The target is the bacterial mRNA interferase YafQ: MALFKHVNELLVAGEQLPVKNRDHILTGNWKGHRECHIEPDWLLIYRVNEVEKEIEYVRMGSHSDLF

The starting antibody Fv, numbered sequentially along each chain: VH: QVQLPESGPRLVKPSETLSLTCSVSGESISNSYYYWTWIRQHPGKGLEWIGNINYKGHTYYSPSLKTRLTISIDTSKNQFYLRLNSATAADTAVYYCARDITEYDDDGNWIVLIDVWGQGTTVTVSS VL: DIVMTQSPLSLPVTPGEPASISCRSSQSVVDEDGDIRLDWYLQKPGQSPQLLIYLSSKRFSGVPDRFSGSGSGTYFTLKISRVEAEDVGVYYCMQNDYLPLTFGQGTKVEIK

Modelled complex:
């Protein structure tokens, strides 16, 4: 979807995400991963692989589906 | 209807910790669309965003305050908190808690807005 | 940080006449969807701020239609078509495109 495409473009460029995406790091079982919104209740869990210079998209779903 | 009363000491000595509580009434603090927010207003100056927290404990802090700042939440008490260490006279302000929402509006726009504010509490940092 | 600059800082008005307040941002606050992440607040004397306009031009629930907002990019305007006595207070613009959230300095509207 277009919202995912834009988030991907920003992450690949190493740019800060807008407020609406609520981007933040995760802890616990998801240590080393980040989470952001691609819609108000649609979440994307991802990881930045600094060695490979890649963004690894791990999971997507609503807040209740993922947590 | 939602209300966000702030509470805590009105006078804080320099170098001590400024601590405030926001008690959310009229709704549950546990909502995935809400970010619980602190904003302050300095004497003779405008508004300054401090930071926020969601019900899972994810925080966002103003870069200018983050080294001294902790925002926390207790969903069982329906409250969230502000702690600002090493207070100085520059921290004298009216402190507001507020609700920052993320949702679609009636026209389908993705909105992020602060729609509910507390009444504010004045904190003075002085010896 | 995105710097928000308001003009004028003081705006004496006569009831029944129009009023206009401008706000400039140090960079565009238009997101990839074309949504303009600029809100307006009013703080009436002795009260906390209240939301008036969001997304540059949309009136929040209960806000009278004499309030209108416009602008895009880096320049924004709040207009009051006919000022009423209850409209006195300090008006703030705020951007919510990127953290930290930042406010303009405020425009004090008062009856002359």
């Amino acid at each position: 979807m277009a919202l995912f495409k834009h988030v991907n473009e920003l992450l690949v460029a190493g740019e800060q995400l807008p407020v609406k995406n609520r981007d933040h790091i995760l802890t616990g079982n998801w240590k080393g991963h980040r989470e952001c919104h691609i819609e108000p209740d649609w979440l994307l869990i991802y990881r930045v692989n600094e060695v490979e210079k890649e963004i690894e998209y791990v999971r997507m779903g609503s807040h209740s589906d993922l947590f | 209807q939602v209300q966000l009363p702030e509470s805590g000491p009105r006078l804080v000595k320099p170098s001590e910790t400024l601590s405030l509580t926001c008690s959310v009434s009229g709704e549950s603090i546990s909502n995935s669309y809400y970010y619980w927010t602190w904003i302050r207003q300095h004497p003779g100056k405008g508004l300054e965003w401090i930071g926020n927290i969601n019900y899972k404990g994810h925080t966002y802090y103003s870069p200018s305050l983050k080294t001294r700042l902790t925002i926390s939440i207790d969903t069982s008490k329906n409250q969230f908190y502000l702690r600002l260490n090493s207070a100085t006279a520059a921290d004298t302000a009216v402190y507001y808690c507020a609700r920052d929402i993320t949702e679609y509006d009636d026209d389908g726009n993705w909105i992020v807005l602060i729609d509910v504010w507390g009444q504010g509490t004045t904190v003075t940092v002085s010896s | 940080d995105i710097v928000m600059t308001q003009s004028p800082l003081s705006l004496p008005v006569t009831p029944g006449e129009p009023a206009s307040i401008s706000c400039r941002s140090s960079q565009s606050v238009v997101d990839e969807d074309g949504d303009i992440r600029l809100d307006w607040y009013l703080q009436k004397p002795g009260q906390s701020p209240q939301l008036l306009i969001y997304l540059s031009s949309k009136r929040f629930s209960g806000v009278p239609d004499r309030f209108s907002g416009s602008g895009s990019g880096t320049y924004f305007t709040l207009k009051i078509s006919r000022v009423e006595a209850e409209d006195v207070g300090v008006y703030y613009c705020m951007q919510n495109d990127y953290l930290p959230l930042t406010f303009g300095q405020g425009t004090k509207v008062e009856i002359k």

All structures and binding effects described here are computed, and none has been measured.

## Heavy-chain 60 and 104

True or false: heavy-chain Y60L with Y104L would favor binding? False; predicted binding is about the same. The leucines still touch target H24 and P40, but lack the tyrosines' hydrogen bonds to R22, D23, H24 and E39. New contacts elsewhere, including hydrogen bonds to target R22 and Q16, may compensate. The starting sequence remains the working design.

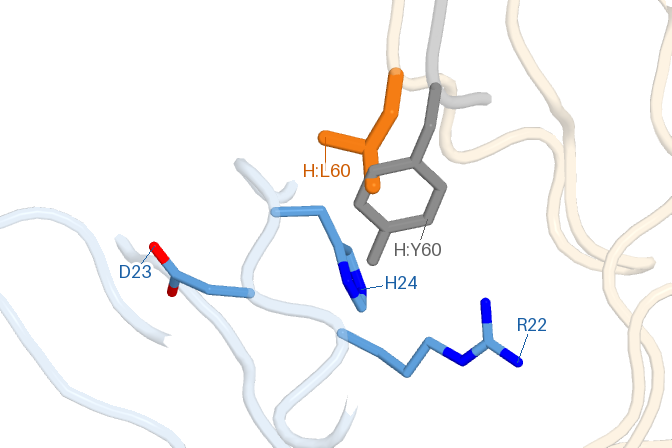
Heavy-chain Y60L near target R22, D23 and H24, with the old side chain gray, the new orange and the target blue. These views use one predicted model apiece and draw its polar contacts as dashes; only those that persist from model to model count as bonds in the text.

## Four positions across both chains

What do heavy-chain D100S and V112I with light-chain D33F and Y98P do to binding strength? It is predicted to decrease, so we discard them. The mutant cannot be placed reliably, but the two aspartates had formed salt bridges with target R22 and K20, a plausible loss.

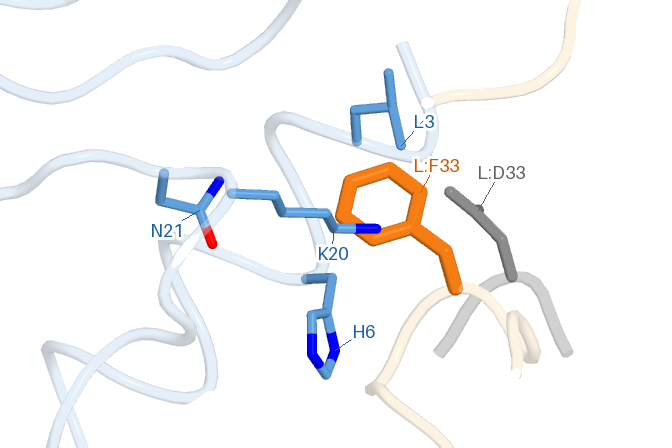
Light-chain D33F, overlaid on the earlier pose, near target L3, H6 and K20.

## Heavy-chain 60, light-chain 33

Do heavy-chain Y60H and light-chain D33W improve complementarity? No, modelled binding is essentially unchanged, and neither is kept. Histidine preserves the hydrogen bonds to the backbone of target R22 and D23 but loses H24. Tryptophan trades the salt bridge with target K20 for packing against L3, perhaps an even exchange.

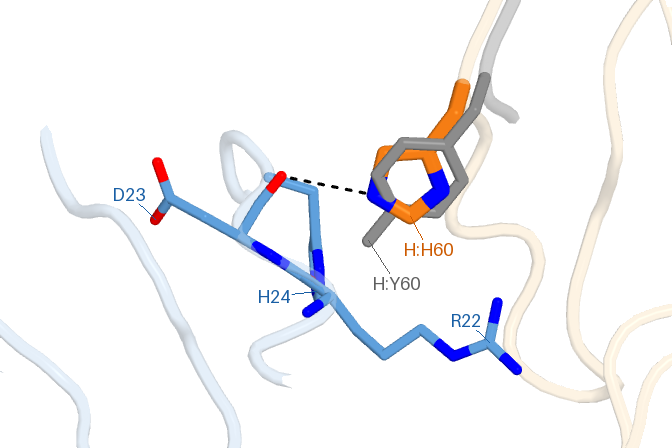
Heavy-chain Y60H near target R22, D23 and H24.

## Heavy-chain 33, light-chain 98

If you tried heavy-chain Y33R with light-chain Y98W, what would you anticipate? Essentially no predicted change, so the working design stands. Tryptophan covers target Q16, L17 and P18 as tyrosine did. Arginine gives up the contacts with target P40 and D41, which suggests they are dispensable here.

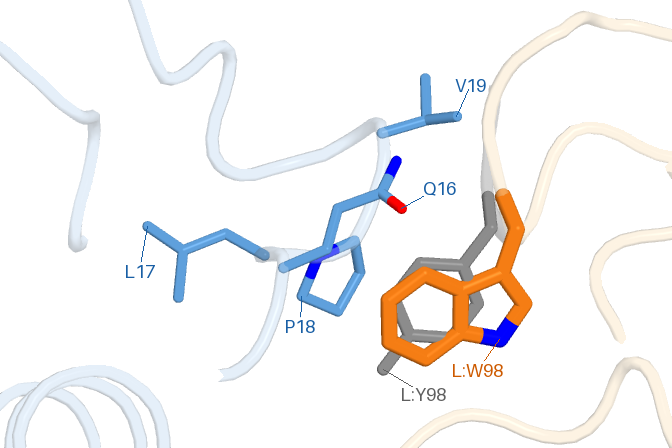
Light-chain Y98W beside target Q16 through V19.

## Heavy-chain 100, light-chain 101

Should heavy-chain D100W with light-chain L101W count as a gain-of-binding mutant? No, it is predicted to lose binding and is dropped. Its pose is uncertain. The aspartate had paired with target R22 and the leucine had touched V19, so lost charge or excess bulk could be responsible.

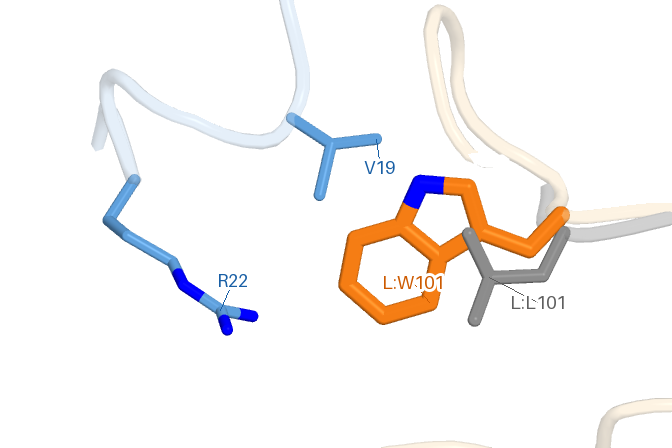
Light-chain L101W, overlaid on the earlier pose, near target V19 and R22.

## Light-chain 98 and 101

Do light-chain Y98G and L101K enhance binding? No, they reduce predicted binding and are set aside. No dependable structure emerges, but glycine removes the ring that covered target Q16 through P18, and lysine would bring a charge beside hydrophobic V19.

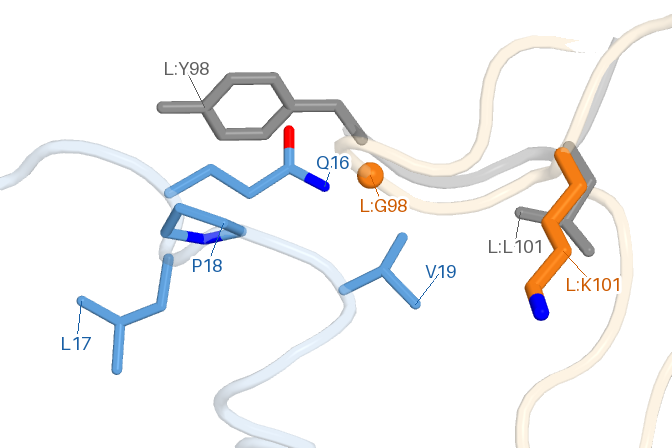
Light-chain Y98G and L101K, overlaid on the earlier pose, near target Q16 through V19.

## Edits in three loops

True or false: heavy-chain H58N, T102Q and Y104D with light-chain L99S would favor binding? False; the prediction disfavors them, and none is kept. The original residues hydrogen-bonded to target H24, R22 and E39 and touched P40 and V19. The new aspartate might repel E39, though the pose is too uncertain to tell.

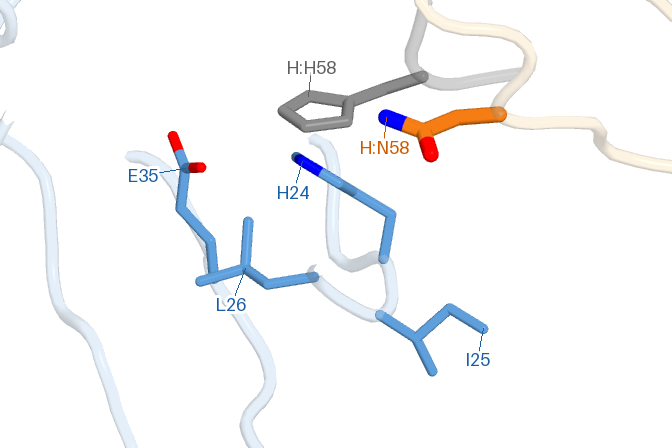
Heavy-chain H58N near target H24, L26 and E35.

## Heavy-chain 104, light-chain 101

Do heavy-chain Y104S and light-chain L101I improve the fit? No, computed binding stays level, and the working design is unchanged. Serine loses the hydrogen bond to target E39 and only grazes P40, while isoleucine scarcely reaches V19. Contacts gained elsewhere with target F67 and Q16 may offset this.

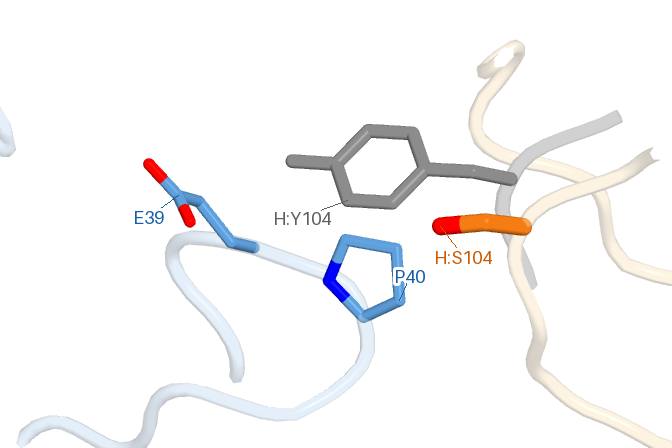
Heavy-chain Y104S near target E39 and P40.

## Heavy-chain 32, light-chain 97

What would you expect from heavy-chain S32I with light-chain D97L? A predicted improvement, and both enter the working design. Isoleucine keeps serine's contact with target H63 and adds D41. Leucine retains the backbone hydrogen bond to target V19 and adds packing against P18. Extra nonpolar surface probably helps, even as light-chain L101 loses V19, but neither edit can be credited alone.

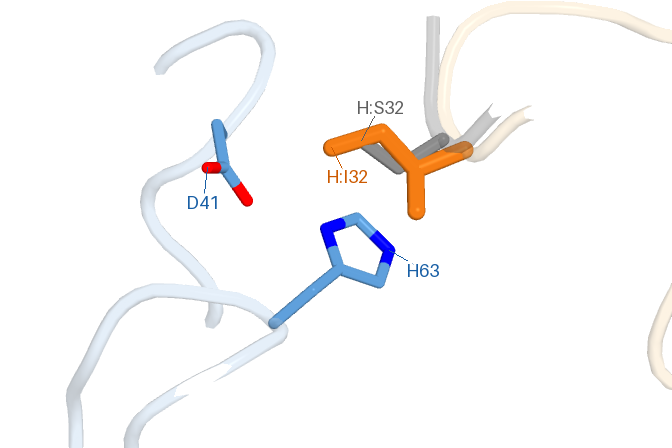
Heavy-chain S32I near target D41 and H63.

## Heavy-chain 35 and 60

Is heavy-chain Y35K with Y60L a gain-of-binding mutant? No, predicted binding falls sharply, and we discard it. There is no trustworthy pose. Since Y60L was tolerated in an earlier pairing, suspicion falls on Y35K, which replaces a ring lying against target R22 with a like charge.

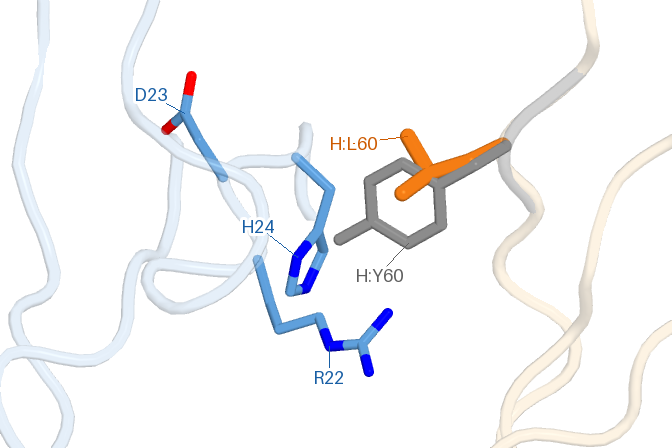
Heavy-chain Y60L, overlaid on the earlier pose, near target R22, D23 and H24.

## Heavy-chain 32 and 102

Do heavy-chain I32G and T102D enhance binding? No, they reduce it in the model and are dropped. Aspartate turns threonine's hydrogen bond with target R22 into a salt bridge but loses P40. Glycine loses target D41 and nearly loses H63. The new charge pair apparently cannot repay the missing packing.

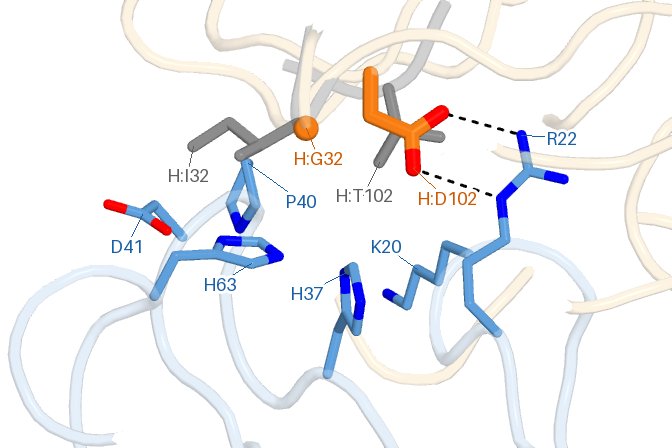
Heavy-chain T102D and I32G near target R22, P40, D41 and H63.

## One heavy-chain and three light-chain positions

True or false: heavy-chain K56R with light-chain E32K, R37Y and L99F would favor binding? True, by prediction, and all four are carried forward. Arginine stays against target F67 and adds a salt bridge to E35. Lysine keeps target H6, reaches L10 and pairs with E9. Tyrosine replaces a like charge near target K20 with packing, and light-chain D35 now pairs with K20 too. Phenylalanine keeps target V19. Better charge matching is a likely reason, although heavy-chain T102 loses its hydrogen bond to target R22.

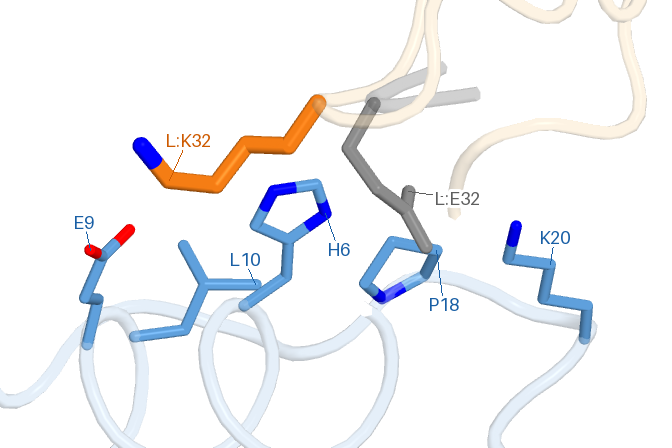
Light-chain E32K near target H6, E9 and L10.

## Light-chain 32 and 96

How do light-chain K32L and N96M affect binding strength? It is predicted to increase, and both join the working design. Leucine keeps target H6 and L10 but forfeits the salt bridge to E9. Methionine, like asparagine, only brushes target V19. These contacts do not explain the gain.

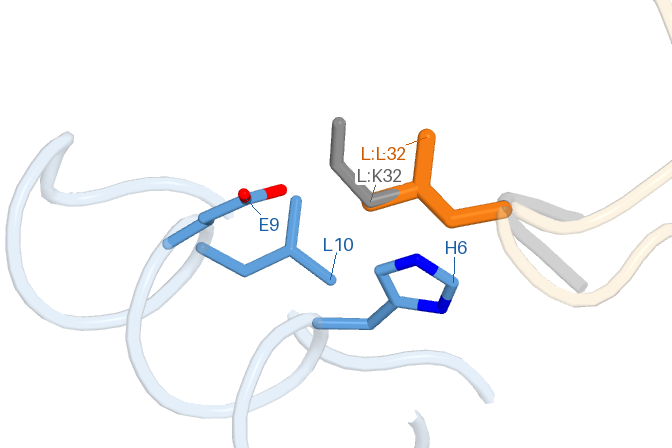
Light-chain K32L near target H6, E9 and L10.

## Heavy-chain 110, light-chain 97

Do heavy-chain W110D and light-chain L97A improve complementarity? No, modelled binding worsens, so neither stays. Tryptophan spanned target K20 and H37 through P40, a surface that aspartate hardly reaches. Alanine keeps the backbone bond to target V19 but loses P18. The lost packing seems to outweigh new contacts from heavy-chain T102 and V112.

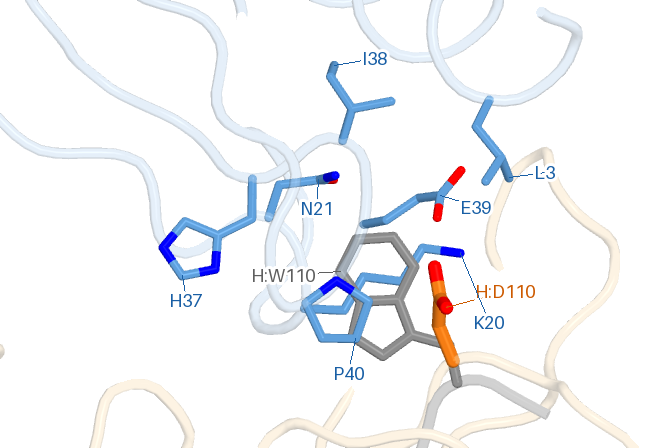
Heavy-chain W110D near target K20 and H37 through P40.

## Four starting residues revisited

If you tried heavy-chain I32S and R56K with light-chain Y37R and M96N, what would follow? A predicted decline, so the working design holds. Packing against target D41 and the salt bridge to E35 disappear, and a positive charge returns beside K20. Any of these could contribute, while light-chain 96 remains at the fringe of target V19.

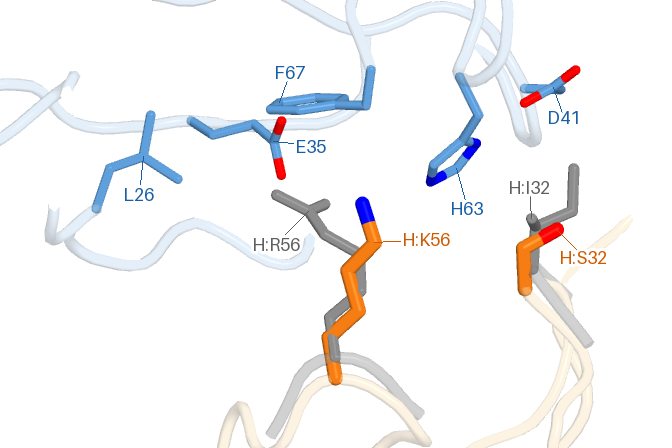
Heavy-chain R56K and I32S near target E35, D41, H63 and F67.

## Edits in four loops

Should heavy-chain I32A and Y104R with light-chain D33T and F99N count as a gain? No, the mutant loses predicted binding and is set aside. Arginine forms a salt bridge with target E39, but threonine reduces the one with K20 to a hydrogen bond. Alanine abandons target D41 and H63, and asparagine loses phenylalanine's packing on V19 and R22. Again, a new charge pair seems insufficient.

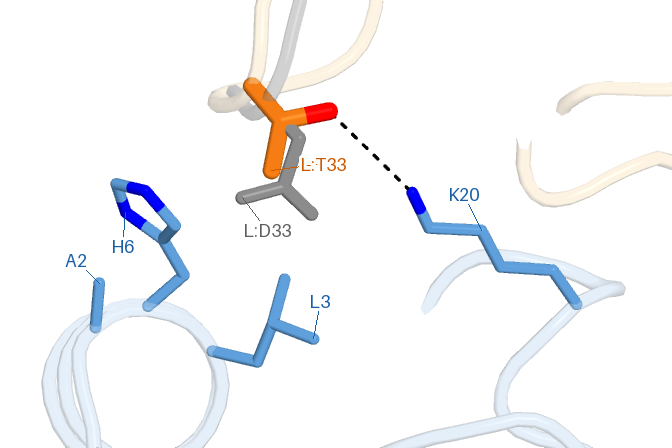
Light-chain D33T near target L3, H6 and K20.

## Three heavy-chain positions and light-chain 97

Do heavy-chain I32L, R56W and D100A with light-chain L97N enhance binding? No, they greatly reduce computed binding, and none is kept. Leucine retains target D41 and H63, and tryptophan also engages H63. However, the salt bridges to target E35 and R22 vanish, along with packing on F67 and P18, and together these losses probably dominate.

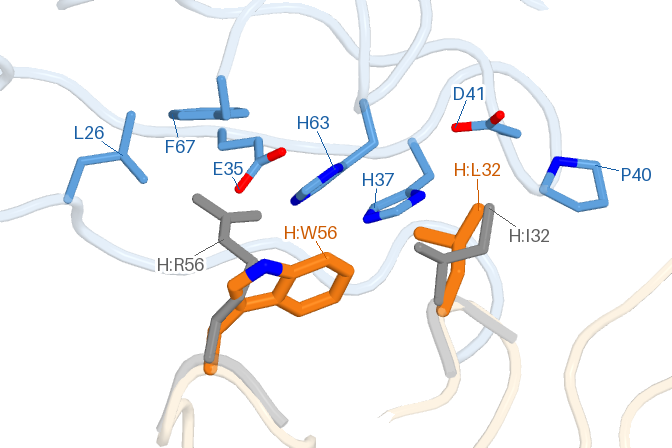
Heavy-chain I32L and R56W near target E35, D41, H63 and F67.

## Light-chain 33 and 98

True or false: light-chain D33M with Y98T would favor binding? False; predicted binding weakens, and both are dropped. Methionine still touches target L3 and H6 but loses the hydrogen bond to H6 and the salt bridge to K20. Threonine leaves target Q16 through P18 uncovered, and light-chain F99 loses its hydrogen bond to Q16. Either edit could account for the decline.

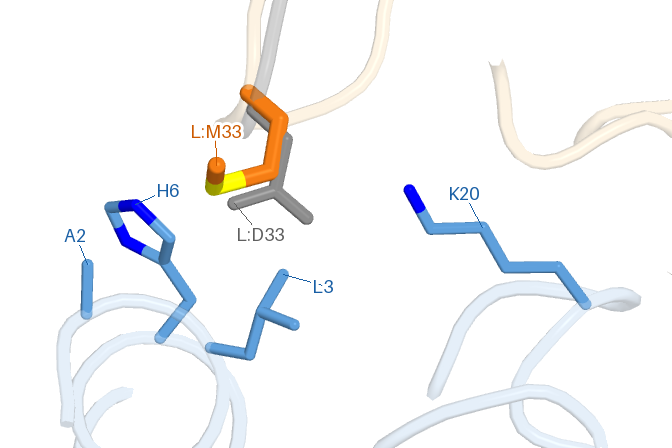
Light-chain D33M near target L3, H6 and K20.

## What the target wants

The best design carries heavy-chain S32I and K56R with light-chain E32L, R37Y, N96M, D97L and L99F. It is predicted to bind far better than the start, with moderate confidence in the modelled interface.

Its sequence: VH: QVQLPESGPRLVKPSETLSLTCSVSGESISNIYYYWTWIRQHPGKGLEWIGNINYRGHTYYSPSLKTRLTISIDTSKNQFYLRLNSATAADTAVYYCARDITEYDDDGNWIVLIDVWGQGTTVTVSS VL: DIVMTQSPLSLPVTPGEPASISCRSSQSVVDLDGDIYLDWYLQKPGQSPQLLIYLSSKRFSGVPDRFSGSGSGTYFTLKISRVEAEDVGVYYCMQMLYFPLTFGQGTKVEIK

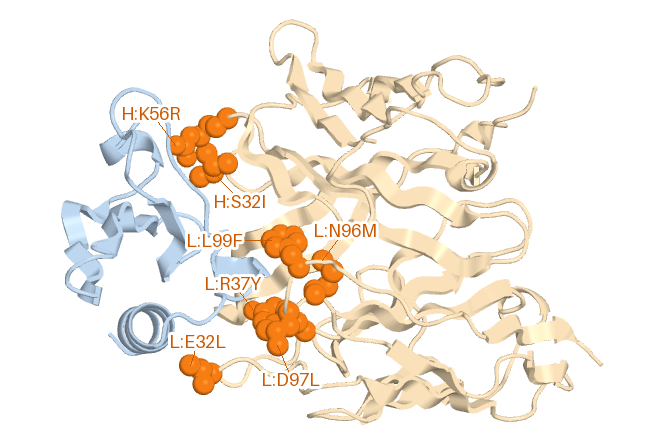
The final complex, with the target pale blue, the binder pale orange and side chains that differ from the start as orange spheres.

Because every mutant combines edits, preferences at single positions are inferences. The predictions favor acidic and aromatic partners for two basic target residues: heavy-chain D100 and Y35 for R22, and light-chain D31, D33, D35 and Y37 for K20. They also favor arginine at heavy-chain 56, facing target E35.

For packing, they favor heavy-chain W110 across target H37 through P40, and an aromatic ring at light-chain 98 over target Q16 through P18. Sizeable nonpolar side chains appear to suit heavy-chain 32 and light-chain 32, 97 and 99, while heavy-chain 33, 60 and 104 seem more tolerant.

The predictions argue against replacing heavy-chain D100, placing positive charge beside target K20 or R22, putting bulk or charge at light-chain 101, and giving up broad packing for one new salt bridge.